Recognition of ribosome-recycling factor by a helical minibinder

The starting design was a 67-residue minibinder set against ribosome-recycling factor from Coprothermobacter. Every structure and binding outcome described here comes from computation, not experiment.

Target sequence: MKEHEITRQAREHFQKTINTMSDQLSTVRASRVSPAILEPVTVEYEGAKYKLSELAMVVAQDARTLIIEPWDVSMIPAISRSLQKANVGANPSDDGKRIKLVFPSLSQERREELARLVDKYLEEARIALRNIRREYIDEVKSKEKKKELSEDESRRIQNELQKAFEEYEKQMEQICQRKRKEIMEE

Starting binder sequence: SAAEEQLRQLERALDALPRRAGGDPELAREARRLLREVENASASELEELKEAFRELYRKARRRRRRQ

Folding the sequences together gives this model.
Amino acid sequence: MKEHEITRQAREHFQKTINTMSDQLSTVRASRVSPAILEPVTVEYEGAKYKLSELAMVVAQDARTLIIEPWDVSMIPAISRSLQKANVGANPSDDGKRIKLVFPSLSQERREELARLVDKYLEEARIALRNIRREYIDEVKSKEKKKELSEDESRRIQNELQKAFEEYEKQMEQICQRKRKEIMEE
Amino acid sequence: SAAEEQLRQLERALDALPRRAGGDPELAREARRLLREVENASASELEELKEAFRELYRKARRRRRRQ
């Protein structure tokens, strides 16, 4: 509780900057696979074409795995061939009852692209923090010139502002580091 | 919601089945009956309804092969 009111006001603005950056980071995430990605797949069987959705149920087992449960297991070879031909992004495997599609995680290239976006948001937030710090330091110096603050008070508040700035900058870096790690490990 | 998605997939499959059965009126009636059950189903009934559909699907395939 020992900080000057000017420093507490600056912290509110630093916090708003972090909140804005966090909102931007929340839009950066990898997509889960869903049954919808198999909607365009058709299966050729005995000279006819069928939609996969007519021959099987498709279930998401996890973020990168789809399970295809044919209504009749005799259709597995036809479904598997059609999935391979359609090049859906995963090789089908089966156990005689179900077909499993395990999709690779994001390419390293895409992960690096998302990480660069995180770095862009961090840089924008750093610029905003520096501008806020400058504005409040200027306010403090102006009050000192007008004798509304003593020279000792002015120096103490400027030191408080610098320390607060460093705390928030470090907090933003830690938030971005965690997000980058999530992206690389998804 | 995974069960809701599977129930929706069952509904679509049941809607399509009569065309596949070549217009067989008995199979169409069975499909409509099962569709009403699926439309009113809870998640706990999902596996029973899937098995019921598998039986109907196999029946429809057998009749098509004999034509």

The binder presented its first and third helices to the target. From helix 1, Gln6, Gln9 and Leu10 gathered around the target's strand residue Met57, while Arg20 lay against target Tyr50. From helix 3, Phe53, Arg54 and Tyr57 joined Leu10 around the target's loop residue Trp71. Binder Lys50 and Arg54 paired with target Glu69, and binder Arg61 with target Asp72. Each variant was compared with the parent sequence, the best design up to that point.

1. F53Y+Y57R ranked far lower than the starting design. Both original helix 3 rings had rested on target Trp71, with Tyr57 also touching target Asp72. The variant had no reliable modelled pose. Adding a hydroxyl and a charge beside the indole may have spoiled a largely nonpolar contact.

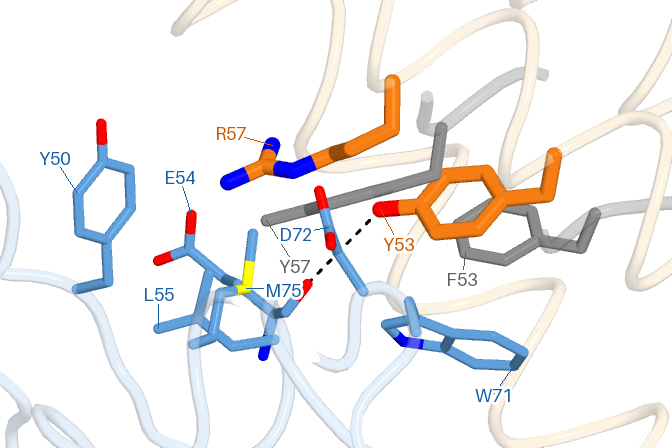
F53Y+Y57R near target Trp71 and Asp72, with old side chains in gray, new ones in orange and target residues in blue. Throughout, dashed lines are the polar contacts of just the one model drawn; some don't hold up in repeat predictions, and the text doesn't count them.

2. Q6M+Q9N was predicted to destabilize the complex severely. On helix 1, Gln6 had covered target Met57 and Val59, and Gln9 had hydrogen-bonded to the backbone of target Val58. Asparagine may be too short to reach that backbone, but no dependable pose emerged to test the idea.

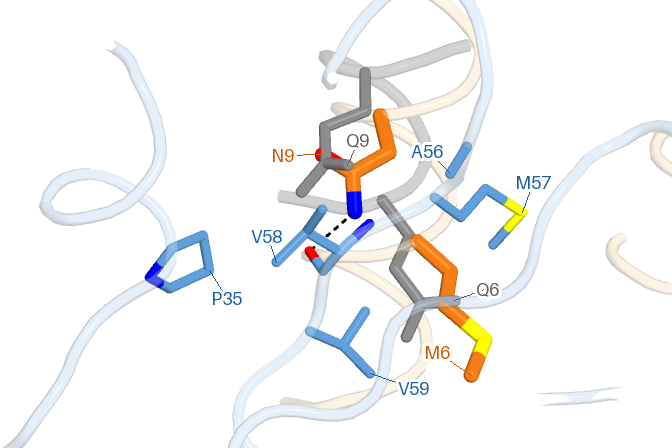
Q6M+Q9N beside target Met57, Val58 and Val59.

3. With F53N+R54L, predicted affinity was far lower. The mutations removed a ring from beside target Trp71, along with an arginine that had leaned on Trp71 and paired with target Glu69. The binder could not be placed with confidence, so neither loss could be singled out.

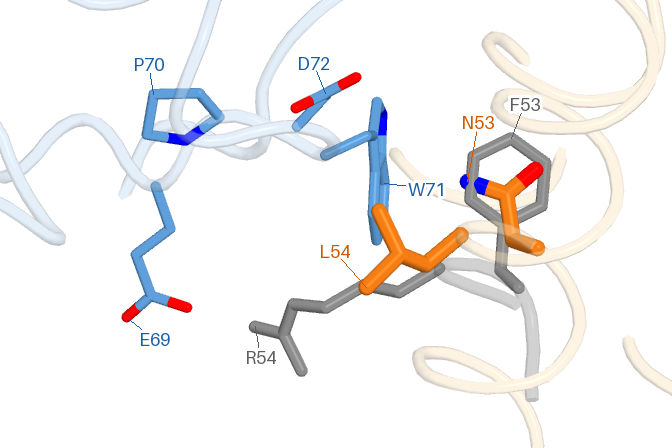
F53N+R54L near target Glu69 and Trp71.

4. Y57L+R61M ranked lower. Binder Leu57 still touched target Trp71 but no longer reached Asp72. Met61 exchanged the arginine's salt bridge to target Asp72 and hydrogen bonds to Tyr45 and Ser74 for nonpolar contact with target Tyr45 and Tyr50, while staying against Met75. Either the smaller residue at 57 or the lost polar network could have been responsible.

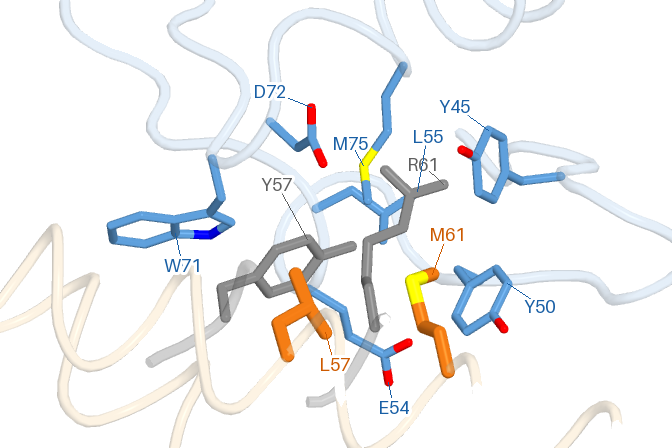
Y57L+R61M among target Tyr45, Tyr50, Trp71, Asp72 and Met75.

5. Predicted affinity was also lower for K50M+R64L. On helix 3, Met50 preserved the lysine's packing against target Met57 but could not form its salt bridge with target Glu69, and binder Leu10 slipped off Met57. Neither residue at binder position 64 made a lasting contact, leaving the lost charge pair as the likelier cause.

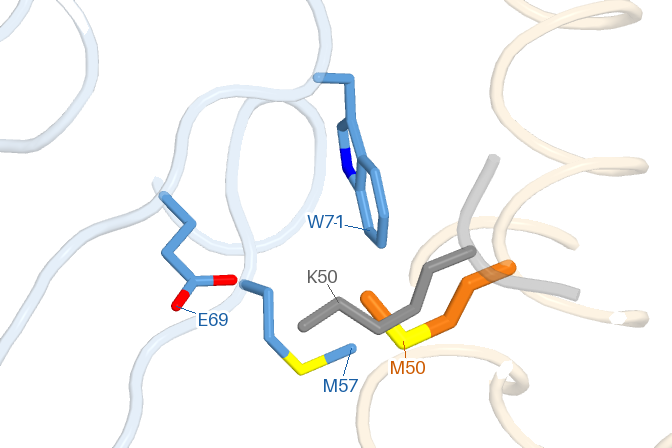
K50M beside target Met57, Glu69 and Trp71.

6. F53M+R61M was predicted to stabilize the complex and became the parent sequence. Binder Met53 took the ring's place against target Trp71, where a flexible nonpolar chain may fit more comfortably. Met61 gave up all the arginine's interactions and found no steady partner, while binder Arg64 gained a salt bridge to target Glu46. Neither mutation can be credited alone, but the polar network of Arg61 appeared dispensable, which cast suspicion on Y57L in variant 4.

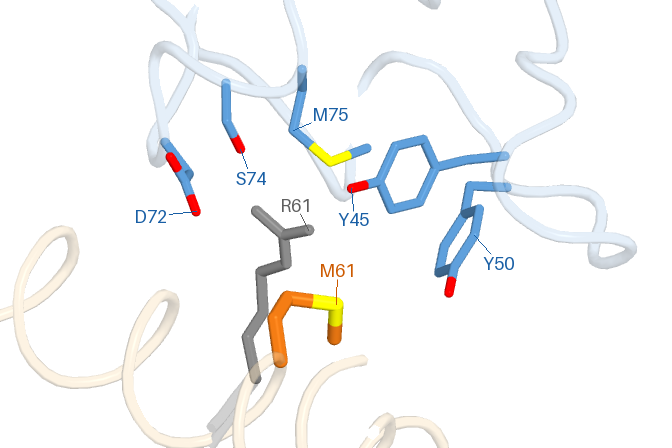
R61M near target Tyr45, Asp72, Ser74 and Met75.

7. Q6M+L14A ranked below the new parent sequence. Binder Met6 covered target Met57 and Val59 as glutamine had, although neighboring Gln9 lost its contact with Met57. Binder position 14 had no steady target contact in either form. Shortening that leucine may have weakened the binder's own packing, which interface contacts would not reveal.

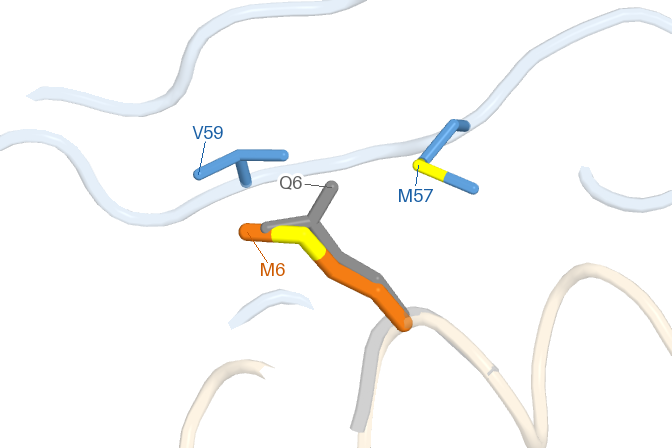
Q6M against target Met57 and Val59.

8. Q9R+R20M was predicted to destabilize the complex. Binder Arg9 found a salt bridge with target Glu39 but gave up the hydrogen bond to the Val58 backbone. Binder Met20 stayed against target Tyr50, without the arginine's salt bridge to Glu54 or hydrogen bond to the Lys49 backbone. The new charge pair apparently did not repay these losses along helix 1.

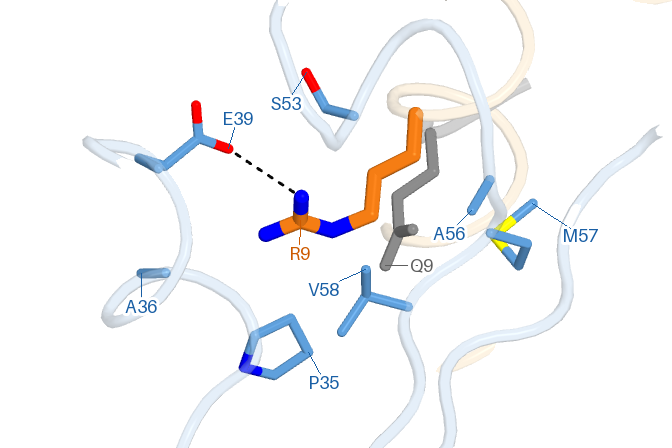
Q9R near target Glu39, Met57 and Val58.

9. For R54W+R58K, predicted affinity was much lower. In the parent sequence, these helix 3 arginines had rested on target Trp71 and Asp72, respectively. The variant yielded no trustworthy pose. Lysine preserves the charge, so crowding of the target loop by a bulky tryptophan is a plausible but unproven explanation.

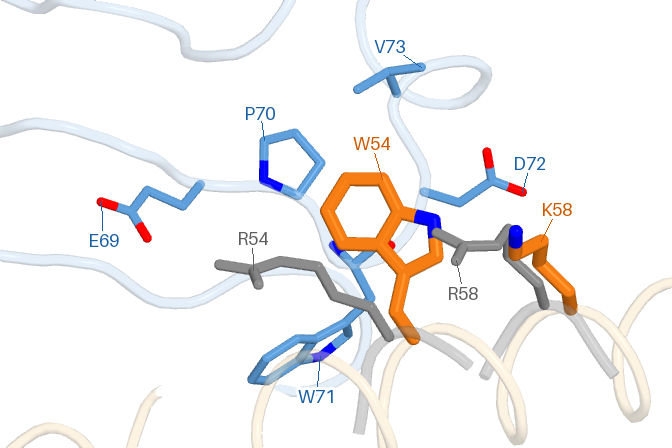
R54W+R58K along the target loop carrying Trp71 and Asp72.

10. Q9M+R20H ranked far below the parent sequence. Binder Met9 touched target Pro35, Met57 and Val58, but its side chain could not hydrogen-bond to the strand backbone. Binder His20 stayed on target Tyr50 and hydrogen-bonded to Glu54, losing the salt bridge and the link to Lys49. As in variant 8, the polar groups of the original pair seemed hard to replace.

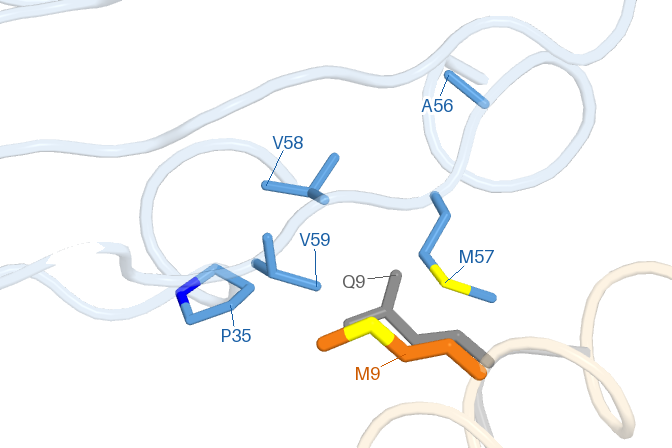
Q9M beside target Pro35, Met57 and Val58.

11. A16S+R20A gave a lower predicted affinity. On helix 1, Ser16 lay against target Glu54 much as alanine had, whereas Ala20 lost the arginine's contacts with target Lys49, Tyr50 and Glu54. The result suggested that position 20 benefits from a long, positively charged side chain.

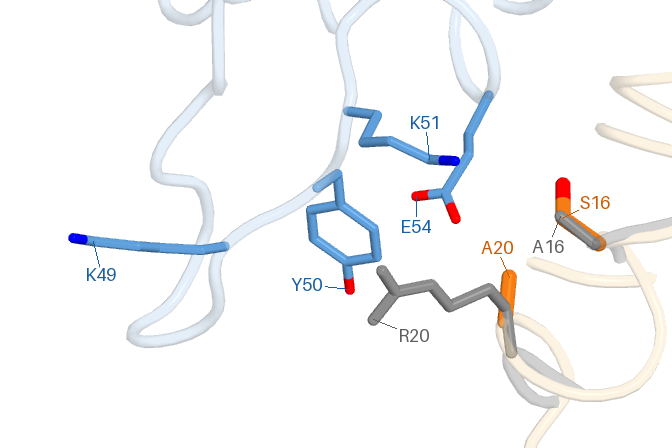
A16S+R20A facing target Lys49, Tyr50 and Glu54.

12. R58Q+R64A ranked higher and was carried forward as the parent sequence, together with F53M+R61M. Binder Gln58 kept the contact with target Asp72 and added a hydrogen bond to the Trp71 backbone. Ala64 relinquished the arginine's bonds to target Glu46 and Tyr50. Binder Arg20 now hydrogen-bonded to Tyr50, losing its salt bridge to target Glu54, and binder Met61 settled against target Tyr45. A neutral amide bonded to the loop may have been worth more than peripheral charge pairs, though the mutations were not separated.

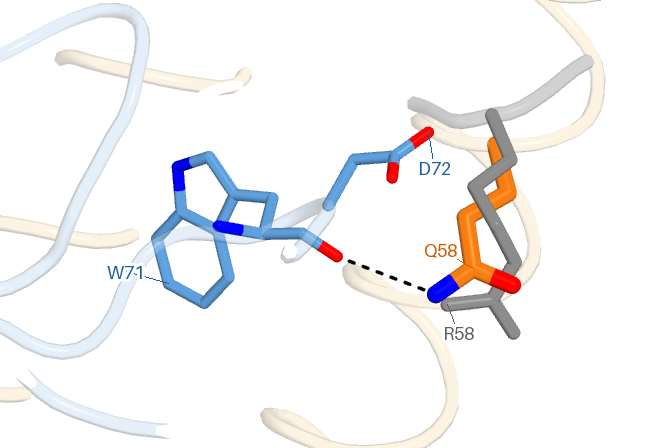
R58Q beside target Trp71 and Asp72.

13. Q6H+M61R was predicted to destabilize the complex greatly. Binder His6 kept the contacts with target Met57 and Val59, and Arg61 restored its bonds to target Tyr45, Ser74 and Asp72. The contacts therefore did not explain the decline. Histidine may have fitted poorly, or stripping water from the arginine may have cost more than its bonds returned.

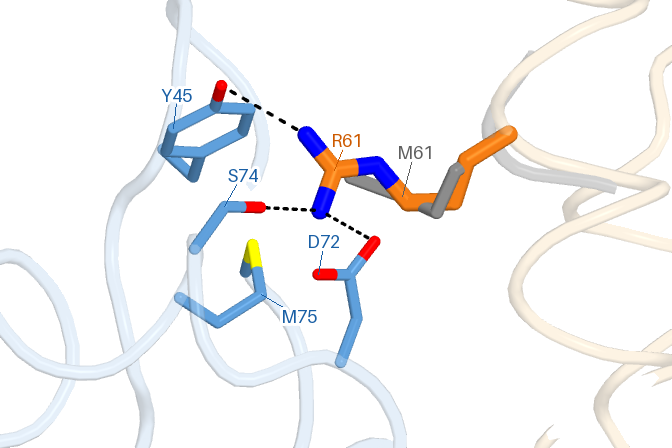
M61R among target Tyr45, Asp72, Ser74 and Met75.

14. Predicted affinity was lower with A13S+R65H. Binder Ser13, on helix 1, kept alanine's contact with target Trp71 and added hydrogen bonds to that residue and the target Ser53 backbone. Binder His65 bonded to target Glu46, where arginine had only grazed Tyr45 and Ser74. However, binder Leu10 lost contact with target Met57, so the added polarity may have disturbed nonpolar packing.

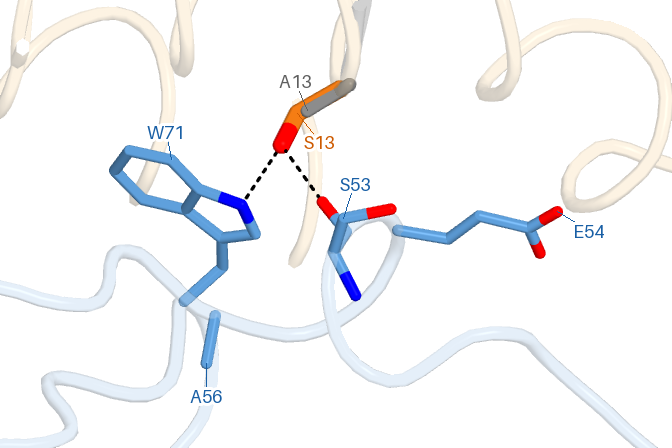
A13S near target Ser53 and Trp71.

15. K50M+Y57S ranked much lower. Binder Met50 touched target Met57 and Trp71 but again forfeited the Glu69 salt bridge. Binder Ser57 reached only Trp71, whereas tyrosine had also spanned target Leu55 and Asp72. The backbone hydrogen bond made by binder Gln58 disappeared too, suggesting that the ring helped seat helix 3 on the loop.

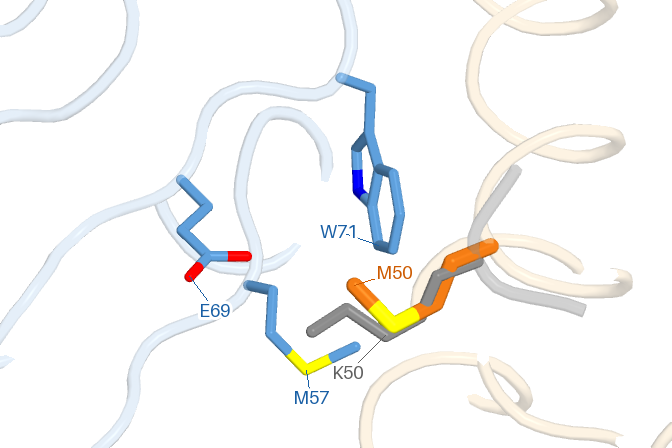
K50M near target Met57, Glu69 and Trp71.

16. L10F+A16G was predicted to destabilize the complex sharply. Binder Phe10 met target Met57 and Trp71 as leucine had, but binder Gln6 lost target Val59 and binder Tyr57 lost target Asp72, as though the larger ring had shifted the helices. Gly16 no longer touched target Glu54, and glycine may also have loosened helix 1.

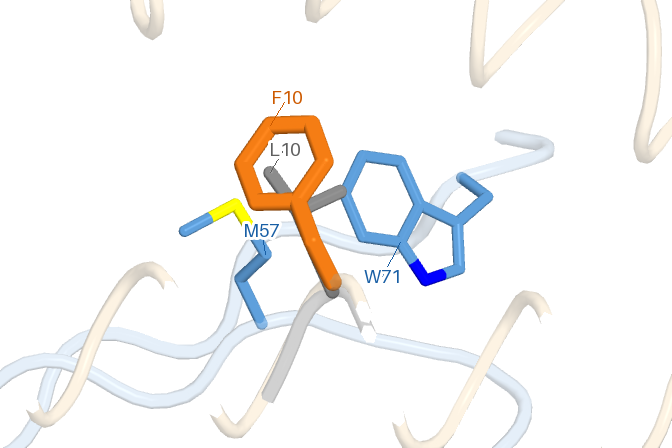
L10F against target Met57 and Trp71.

17. A2L+Y57S had a far lower predicted affinity. Binder position 2 made no lasting target contact before or after. Ser57 again failed to reach target Leu55 and Asp72, and binder Gln58 again lost its bond to the Trp71 backbone. The same pattern with Lys50 intact strengthened the case that the tyrosine itself mattered.

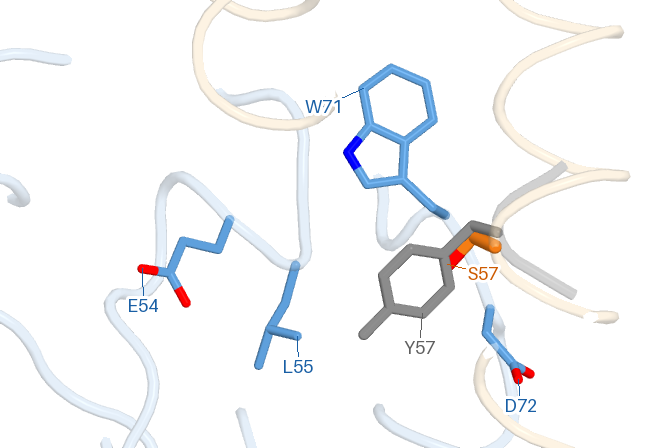
Y57S near target Leu55, Trp71 and Asp72.

Variant 12, carrying F53M+R58Q+R61M+R64A, was the best design overall. It ranked far higher than the starting design, and its interface was predicted with confidence.

Final binder sequence: SAAEEQLRQLERALDALPRRAGGDPELAREARRLLREVENASASELEELKEAMRELYQKAMRRARRQ

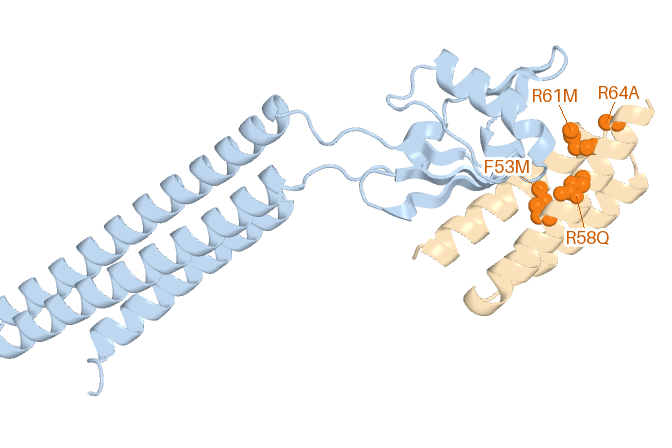
The final complex, with the target in pale blue, the binder in pale orange and side chains that differ from the start as orange spheres.

The predictions favor a binder that closely surrounds target Trp71 and Met57. Around the tryptophan, the best design placed small or flexible nonpolar residues (Leu10, Ala13 and Met53), the long chain of Arg54 and the ring of Tyr57. Every variant that replaced this tyrosine ranked lower. Beside target Met57, glutamine was preferred at binder position 6, as was Lys50, which combined packing with a salt bridge to target Glu69.

The favored polar groups have specific partners: binder Gln9 and Gln58 bond to the backbone of target Val58 and Trp71, and binder Arg20 reaches target Tyr50, with nearby Ala16 and Arg19 meeting target Glu54. Toward the end of helix 3, the preferred design had uncharged residues, with Met61 against target Tyr45 and alanine at 64.

The predictions argue against extra bulk at binder positions 10 and 54, polar groups at 13 and 53, glycine at 16, and added hydrogen bonds that come at the expense of packing. Because mutations were always made in pairs, each single-position preference remains an inference.